The starting design was a 65-residue minibinder against the Planctomycetota nucleoid-associated protein HG66A1_27360.

Target sequence: MFKGLGNLAGMMKQFSEMQGRMQEMQDKLAKLKFEGAAGGGMVTVEANGQQKILGVTIDPTLMESGDKEMLEDLVTAATNAALDKAREGAAEEMAQITGGLNIPGLDEALSKFNPNS

Starting design: SELRRALRRVEAFRRRVARLLAEVEASGDRSPAARRAIRDYREMIRILRRRERYLREWIAIVDPS

A model of the two together, with the target as the first chain:
């Protein structure tokens, strides 16, 4: 009788719990929304926690100005602002979620099998 | 960072599964239960490696140090 056979059910349970928490993290990040803005709000960009741009909104007065270079610059700036905020917010959210990736007995097992200590 | 700790936890779990797999493989046990265990452990390792890659990609994005 080998430990590998006797542990399968327990390992499957722990694996399933880890998978569920990882999926929850991915789903939660996709639902987070962040906004970047430039030009005093003349351009705003929305991004989600998975670094996807969801939309761009441009003030009609900017469009009517005909200033192509200003439009391009403000879209670029607002997009980068949105992605920076999304990166920071995702990092904060993942810190909270990954604290929940505690696998029963894992920290104790790490101490027991710590090859460098 | 919390992401690096999470990655270490997933890696530790994969190594534990790998040790259990090696024990069954070394046993020479060819029973249906042993073959099922080997199949399931290998599948878990494959999936855990994919999750480790996902975490590493996010670490590169949010904590590149």
């Amino acid at each position: 009788m080998f430990k590998g056979l006797g542990n399968l059910a327990g390992m499957m349970k722990q694996f399933s719990e880890m998978q569920g928490r990882m999926q929850e993290m991915q789903d939660k990040l996709a639902k987070l929304k962040f906004e970047g803005a430039a030009g005093g709000g003349m351009v705003t960009v929305e991004a989600n926690g998975q670094q996807k741009i969801l939309g761009v909104t441009i003030d009609p007065t900017l469009m009517e100005s005909g200033d192509k270079e200003m439009l391009e610059d403000l879209v670029t700036a607002a997009t980068n602002a949105a992605l920076d905020k999304a990166r920071e917010g995702a990092a904060e959210e993942m810190a909270q979620i990954t604290g929940g990736l505690n696998i029963p007995g894992l920290d104790e097992a790490l101490s027991k099998f710590n090859p460098n200590s | 960072s919390e992401l690096r700790r999470a990655l270490r936890r997933v890696e530790a779990f994969r190594r534990r599964v790998a040790r259990l797999l090696a024990e069954v493989e070394a046993s020479g046990d060819r029973s249906p239960a042993a073959r099922r265990a080997i199949r399931d452990y290998r599948e878990m390792i494959r999936i855990l490696r994919r999750r480790e890659r996902y975490l590493r990609e996010w670490i590169a994005i949010v904590d590149p140090s």

All structures were computed, and every binding outcome is a prediction from a modelled interface, not a measurement.

The binder's two helices lay against a largely helical, methionine-rich surface. From the first, Phe13 touched the target's Met11 and Phe15. The second ran from Tyr41, beside target Gly4 and Leu8, to Trp58 and Val62, against target Met94.

## Trial 1

F13I/I47Y/R51Q replaced two residues touching target Phe15 and an arginine hydrogen-bonded to target Gln19. There was reason to expect far weaker binding than with the starting design. The variant could not be placed reliably, so no contacts explained the loss.

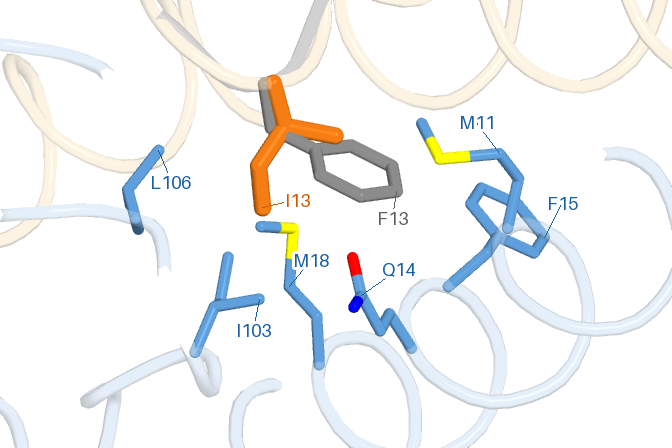
F13I laid onto the earlier pose near target Met11 and Phe15, with the old side chain gray, the new orange and target residues blue. These views use one predicted model apiece and draw its polar contacts as dashes; the text follows the consensus of the predictions, so the two can differ.

## Trial 2

V17A/L20Y/D29M changed Leu20, which lay against target Gly4, Asn7 and Met11, and two residues with marginal contact. With these swapped in, the binder ended up stronger in prediction and became the working design. Tyr20 hydrogen-bonded to target Asn7, while Met29, in the binder's loop, reached target Phe2 and Leu5. Covering those nonpolar residues may have helped, though no edit was isolated.

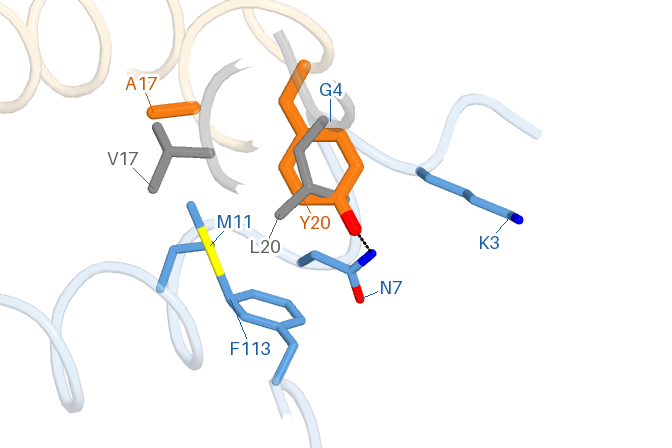
L20Y and V17A near target Gly4, Asn7 and Met11.

## Trial 3

F13Y/Y54R altered the ring against target Met11, Gln14 and Phe15, and another against target Met22, Met25 and Gln26. The variant behaved as a compromised binder in the model. Tyr13 added hydrogen bonds to the target backbone, but Arg54 only hydrogen-bonded to target Gln26. The polar gains may not have repaid the lost methionine contacts.

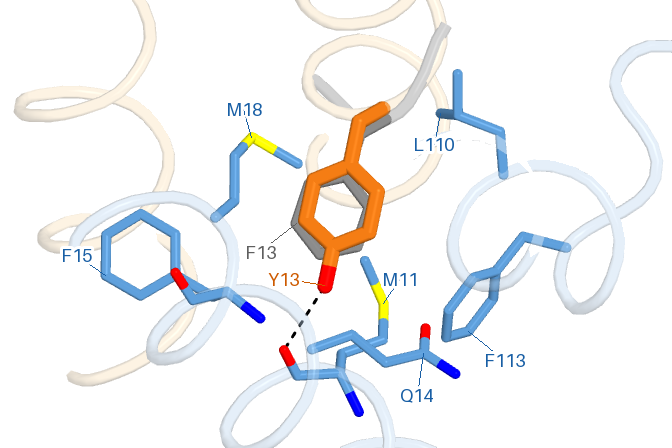
F13Y near target Met11, Phe15 and Met18.

## Trial 4

F13N/R51E removed the ring beside target Phe15 and reversed the charge beside target Gln19. Introducing the pair was predicted to lower binding. The pose shifted, leaving Asn13 against target Leu106 and Glu51 against target Met22, without the Gln19 bond. A small amide probably covered the nonpolar patch poorly.

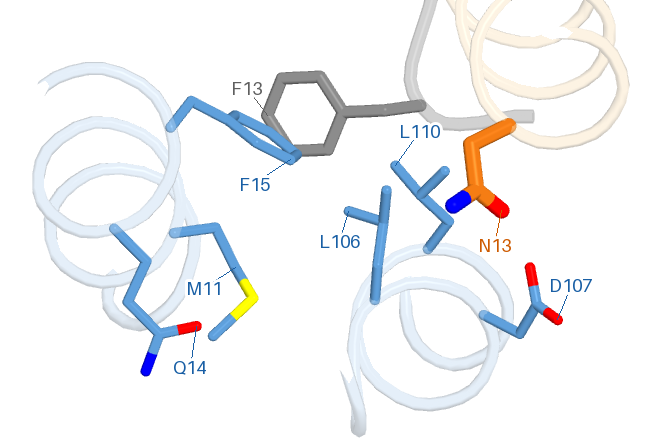
F13N near target Met11, Phe15 and Leu106.

## Trial 5

E2T/D40W/Y41H changed the peripheral Glu2, Asp40 beside target Met12, and Tyr41, which hydrogen-bonded to the target's Gly4 backbone and touched its Leu8 and Met11. There was reason to expect much weaker binding. No dependable pose emerged, leaving crowding by tryptophan and loss of the tyrosine as untested explanations.

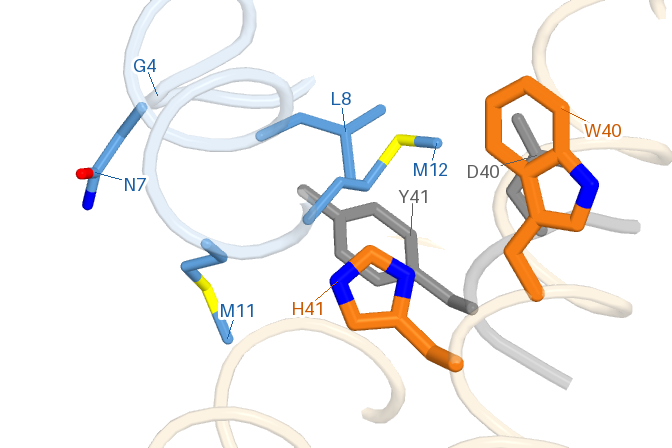
Y41H and D40W near target Gly4, Leu8 and Met12.

## Trial 6

A17V/R51I restored valine at a position grazing target Met11 and replaced the arginine contacting target Gln19 and Met22. The swap gave a stronger predicted binder, which became the working design. In a shifted pose, Ile51 met target Phe15, Met18, Gln19 and Met22, while Val17 stayed marginal. Isoleucine plausibly suited this mostly nonpolar patch better than a charge, though the edits were not separated.

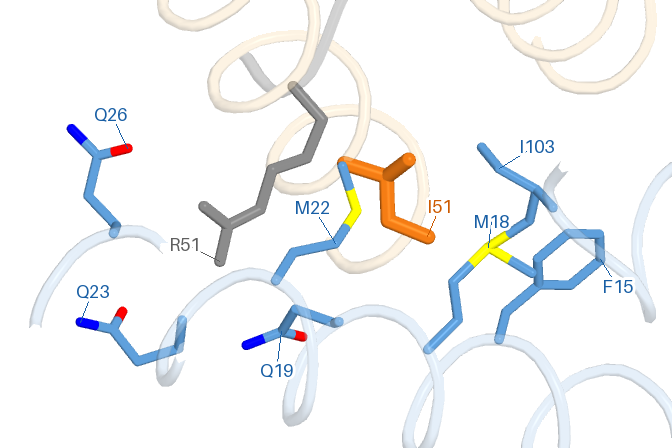
R51I near target Phe15, Met18, Gln19 and Met22.

## Trial 7

R9H/F13V/I51T replaced Arg9, salt-bridged to target Asp107, and two hydrophobic residues touching target Phe15. In the model, the variant behaved as a severely compromised binder. The salt bridge vanished, Val13 kept only target Leu110, and Thr51 hydrogen-bonded to target Gln19 but left Phe15 and Met18. Stripping nonpolar contact from around Phe15 probably contributed.

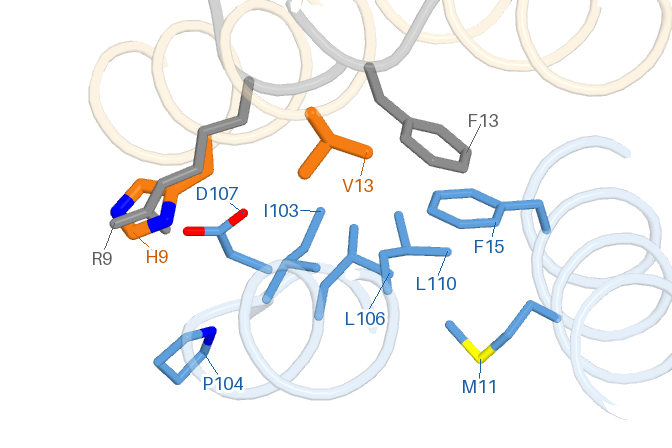
F13V and R9H near target Phe15, Asp107 and Leu110.

## Trial 8

Y20I/D40T changed Tyr20, against target Gly4 and Phe113, and Asp40, against target Leu8. Introducing them left predicted binding about the same, and neither was kept. Ile20 touched target Lys3, Phe113 and Pro115, and Thr40 added target Leu5, suggesting that position 20 did not need a ring.

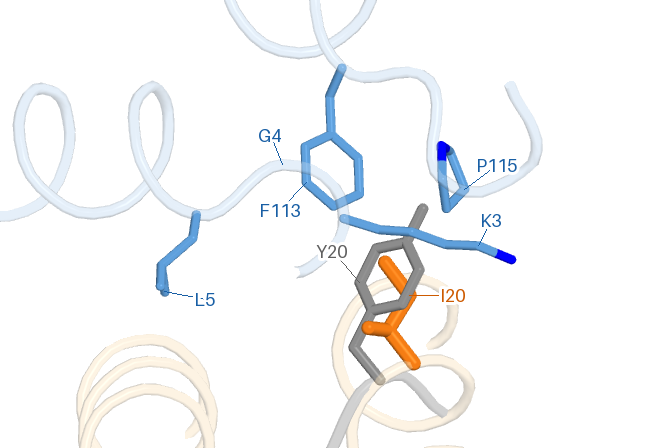
Y20I near target Lys3, Phe113 and Pro115.

## Trial 9

R9E/V62F reversed the charge facing target Asp107 and enlarged the valine against target Ala90, Ala91 and Met94. Binding was expected to be neither stronger nor weaker, so the working design stood. Glu9 sat near the like-charged Asp107, while Phe62 added target Leu29 and Leu101. Repulsion and extra contact may have cancelled, or both mattered little.

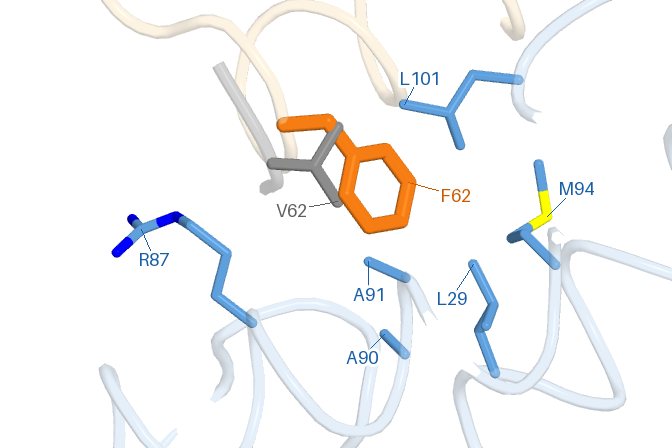
V62F near target Leu29, Met94 and Leu101.

## Trial 10

R9F/W58M replaced the salt-bridging arginine and Trp58, which touched target Met22, Met25, Met94 and Leu101 and hydrogen-bonded to Gln26. With both swapped in, the binder ended up weaker in prediction. Phe9 lay against target Leu106 and Leu110; Met58 kept the methionines but lost Leu101 and Gln26. The indole's breadth and hydrogen-bond donor may both have been missed.

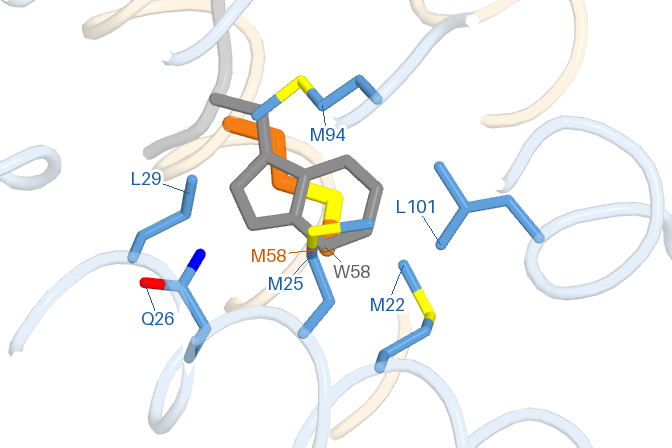
W58M near target Met22, Met25, Gln26 and Met94.

## Trial 11

I47E/V62L changed Ile47, against target Phe15 and Ser16, and Val62, against target Ala90, Ala91 and Met94. The variant behaved as a poorer binder in the model. Leu62 kept the same partners, whereas Glu47 hardly reached the target, pointing to charge beside Phe15 as the likelier cost.

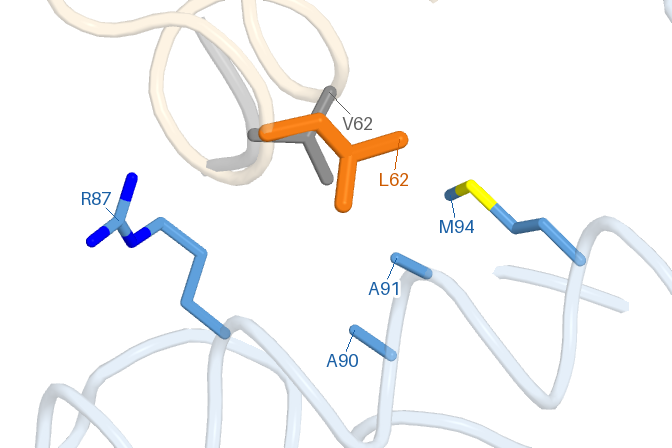
V62L near target Ala90, Ala91 and Met94.

## Trial 12

R16Y/D40P altered Arg16, against target Phe113, and Asp40, against target Leu8. Introducing them was predicted to leave binding intact, and the working design stayed. Both contacts survived, and Tyr16 added target Leu5. Proline usually strains a helix, but no net cost appeared.

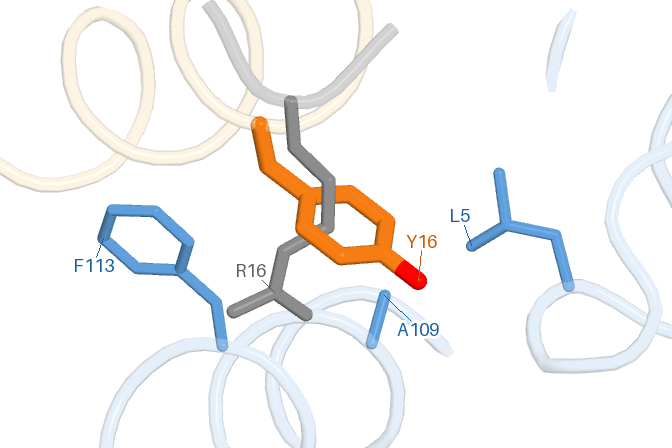
R16Y near target Leu5, Ala109 and Phe113.

## Trial 13

Y20L/M29S replaced the tyrosine touching target Gly4 and Phe113 and the methionine touching target Phe2. There was reason to expect little change in binding, and the pair was not adopted. Leu20 met target Gly4 and Leu5, while Ser29 had no lasting partner, so the loop contact seemed dispensable here.

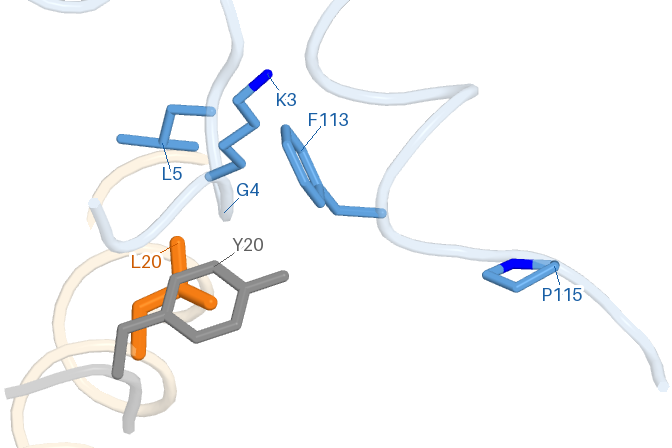
Y20L near target Gly4, Leu5 and Phe113.

## Trial 14

R16L/Y20L changed two residues that both touched target Phe113. With the leucines swapped in, the binder ended up stronger in prediction and became the working design. Leu16 lay against target Ala109 and Phe113, and Leu20 against target Leu5. Since Y20L had been part of a neutral pair, Leu16 was the likelier contributor, perhaps by fitting that nonpolar surface without a charge.

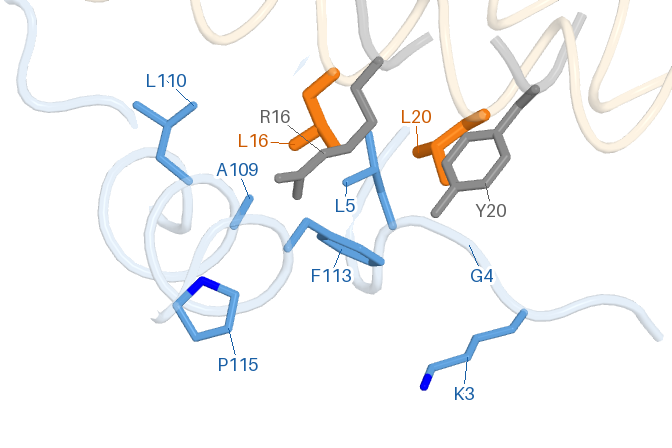
R16L and Y20L near target Leu5, Ala109 and Phe113.

## Trial 15

D40V/I51L replaced Asp40, against target Leu8 and Met12, and Ile51, against target Phe15, Gln19 and Met22. The modelled variant behaved as a far weaker binder. It took a different pose, with Val40 skimming target Met94, Ala95 and Thr98, and Leu51 on target Phe15, Met18 and Leu106. Side-chain shape at 51 may have mattered, but either edit could have moved the binder.

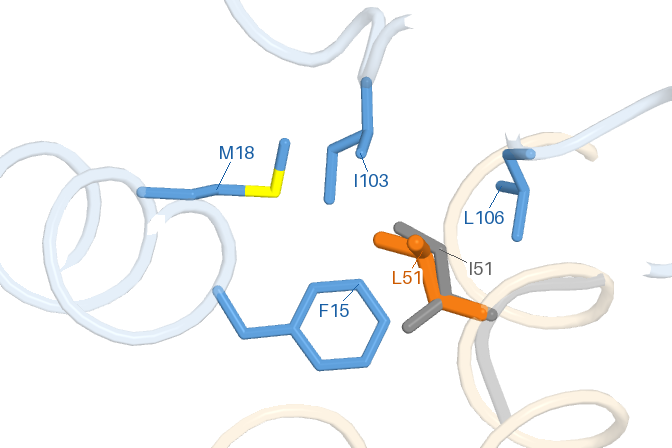
I51L near target Phe15, Met18 and Leu106, with the old binder laid onto the new pose.

## Trial 16

A37E/E57D changed Ala37, touching target Phe2, and Glu57, hydrogen-bonded to target Gln26. Introducing them left computed binding essentially unchanged, and neither was carried forward. Neither new residue held a stable contact, suggesting that the original interactions contributed little.

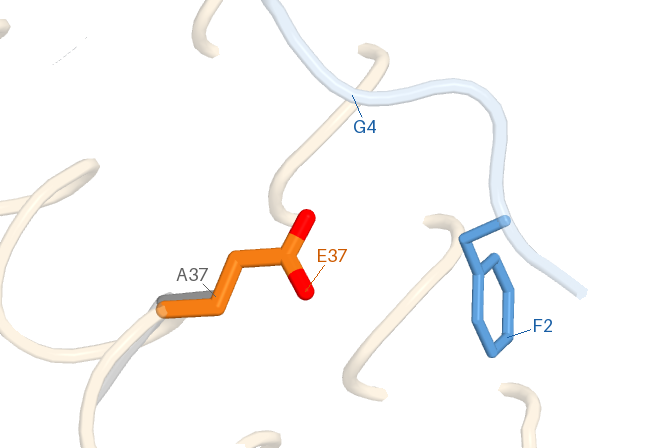
A37E near target Phe2 and Gly4.

## Trial 17

E57Q/V62F neutralized the partner of target Gln26 and enlarged the valine against target Arg87, Ala90, Ala91 and Met94. There was reason to expect weaker binding. Gln57 kept the hydrogen bond, but Phe62 lost Arg87 and missed the leucines it had reached in trial 9. Binder Leu3 and Leu16 also lost contacts, so the ring may have disturbed the fit.

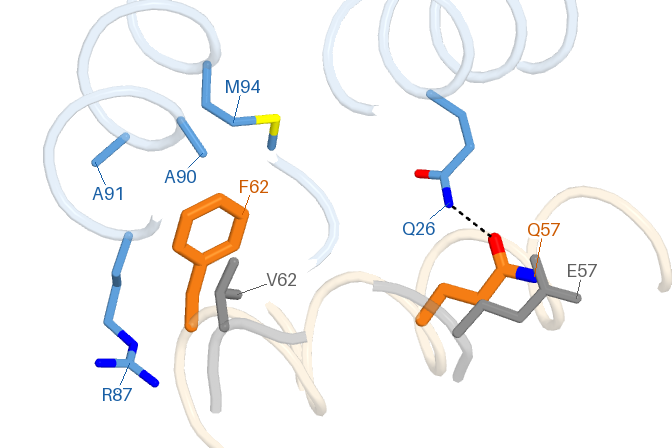
V62F and E57Q near target Gln26, Arg87 and Met94.

## The resulting design

The best design was that of trial 14, predicted to bind far better than the start. It differed by R16L/D29M/R51I, positions 17 and 20 having returned to their starting residues.

Final design: SELRRALRRVEAFRRLVARLLAEVEASGMRSPAARRAIRDYREMIRILRRIERYLREWIAIVDPS

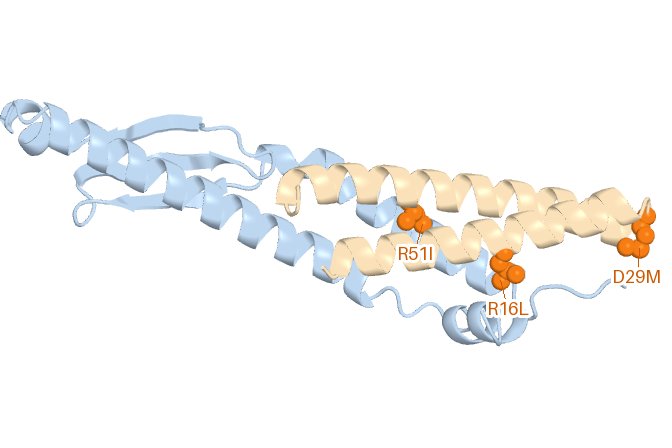
The final complex, with the target pale blue, the binder pale orange and side chains differing from the start as orange spheres.

The predictions favored nonpolar coverage of the target's Phe15 and nearby methionines, carried by binder Phe13, Ile47 and Ile51, with the aromatic Tyr54 and Trp58 around target Met22 and Gln26. They also favored Leu16 facing target Ala109 and Phe113, Tyr41 beside target Leu8, and a compact Val62 at target Met94. Binder position 20 accepted several hydrophobic side chains, and positions 29, 37 and 57 tolerated lost contacts.

Because edits always came in groups, these preferences remain inferences. They argue against smaller or more polar residues at binder position 13, charge at 47, 51 or 54, and giving up Tyr41 or Trp58. Extra bulk at 62 brought no predicted gain, and even leucine at 51 deserves caution. In these models, a new hydrogen bond did not make up for lost contact with the target's nonpolar center.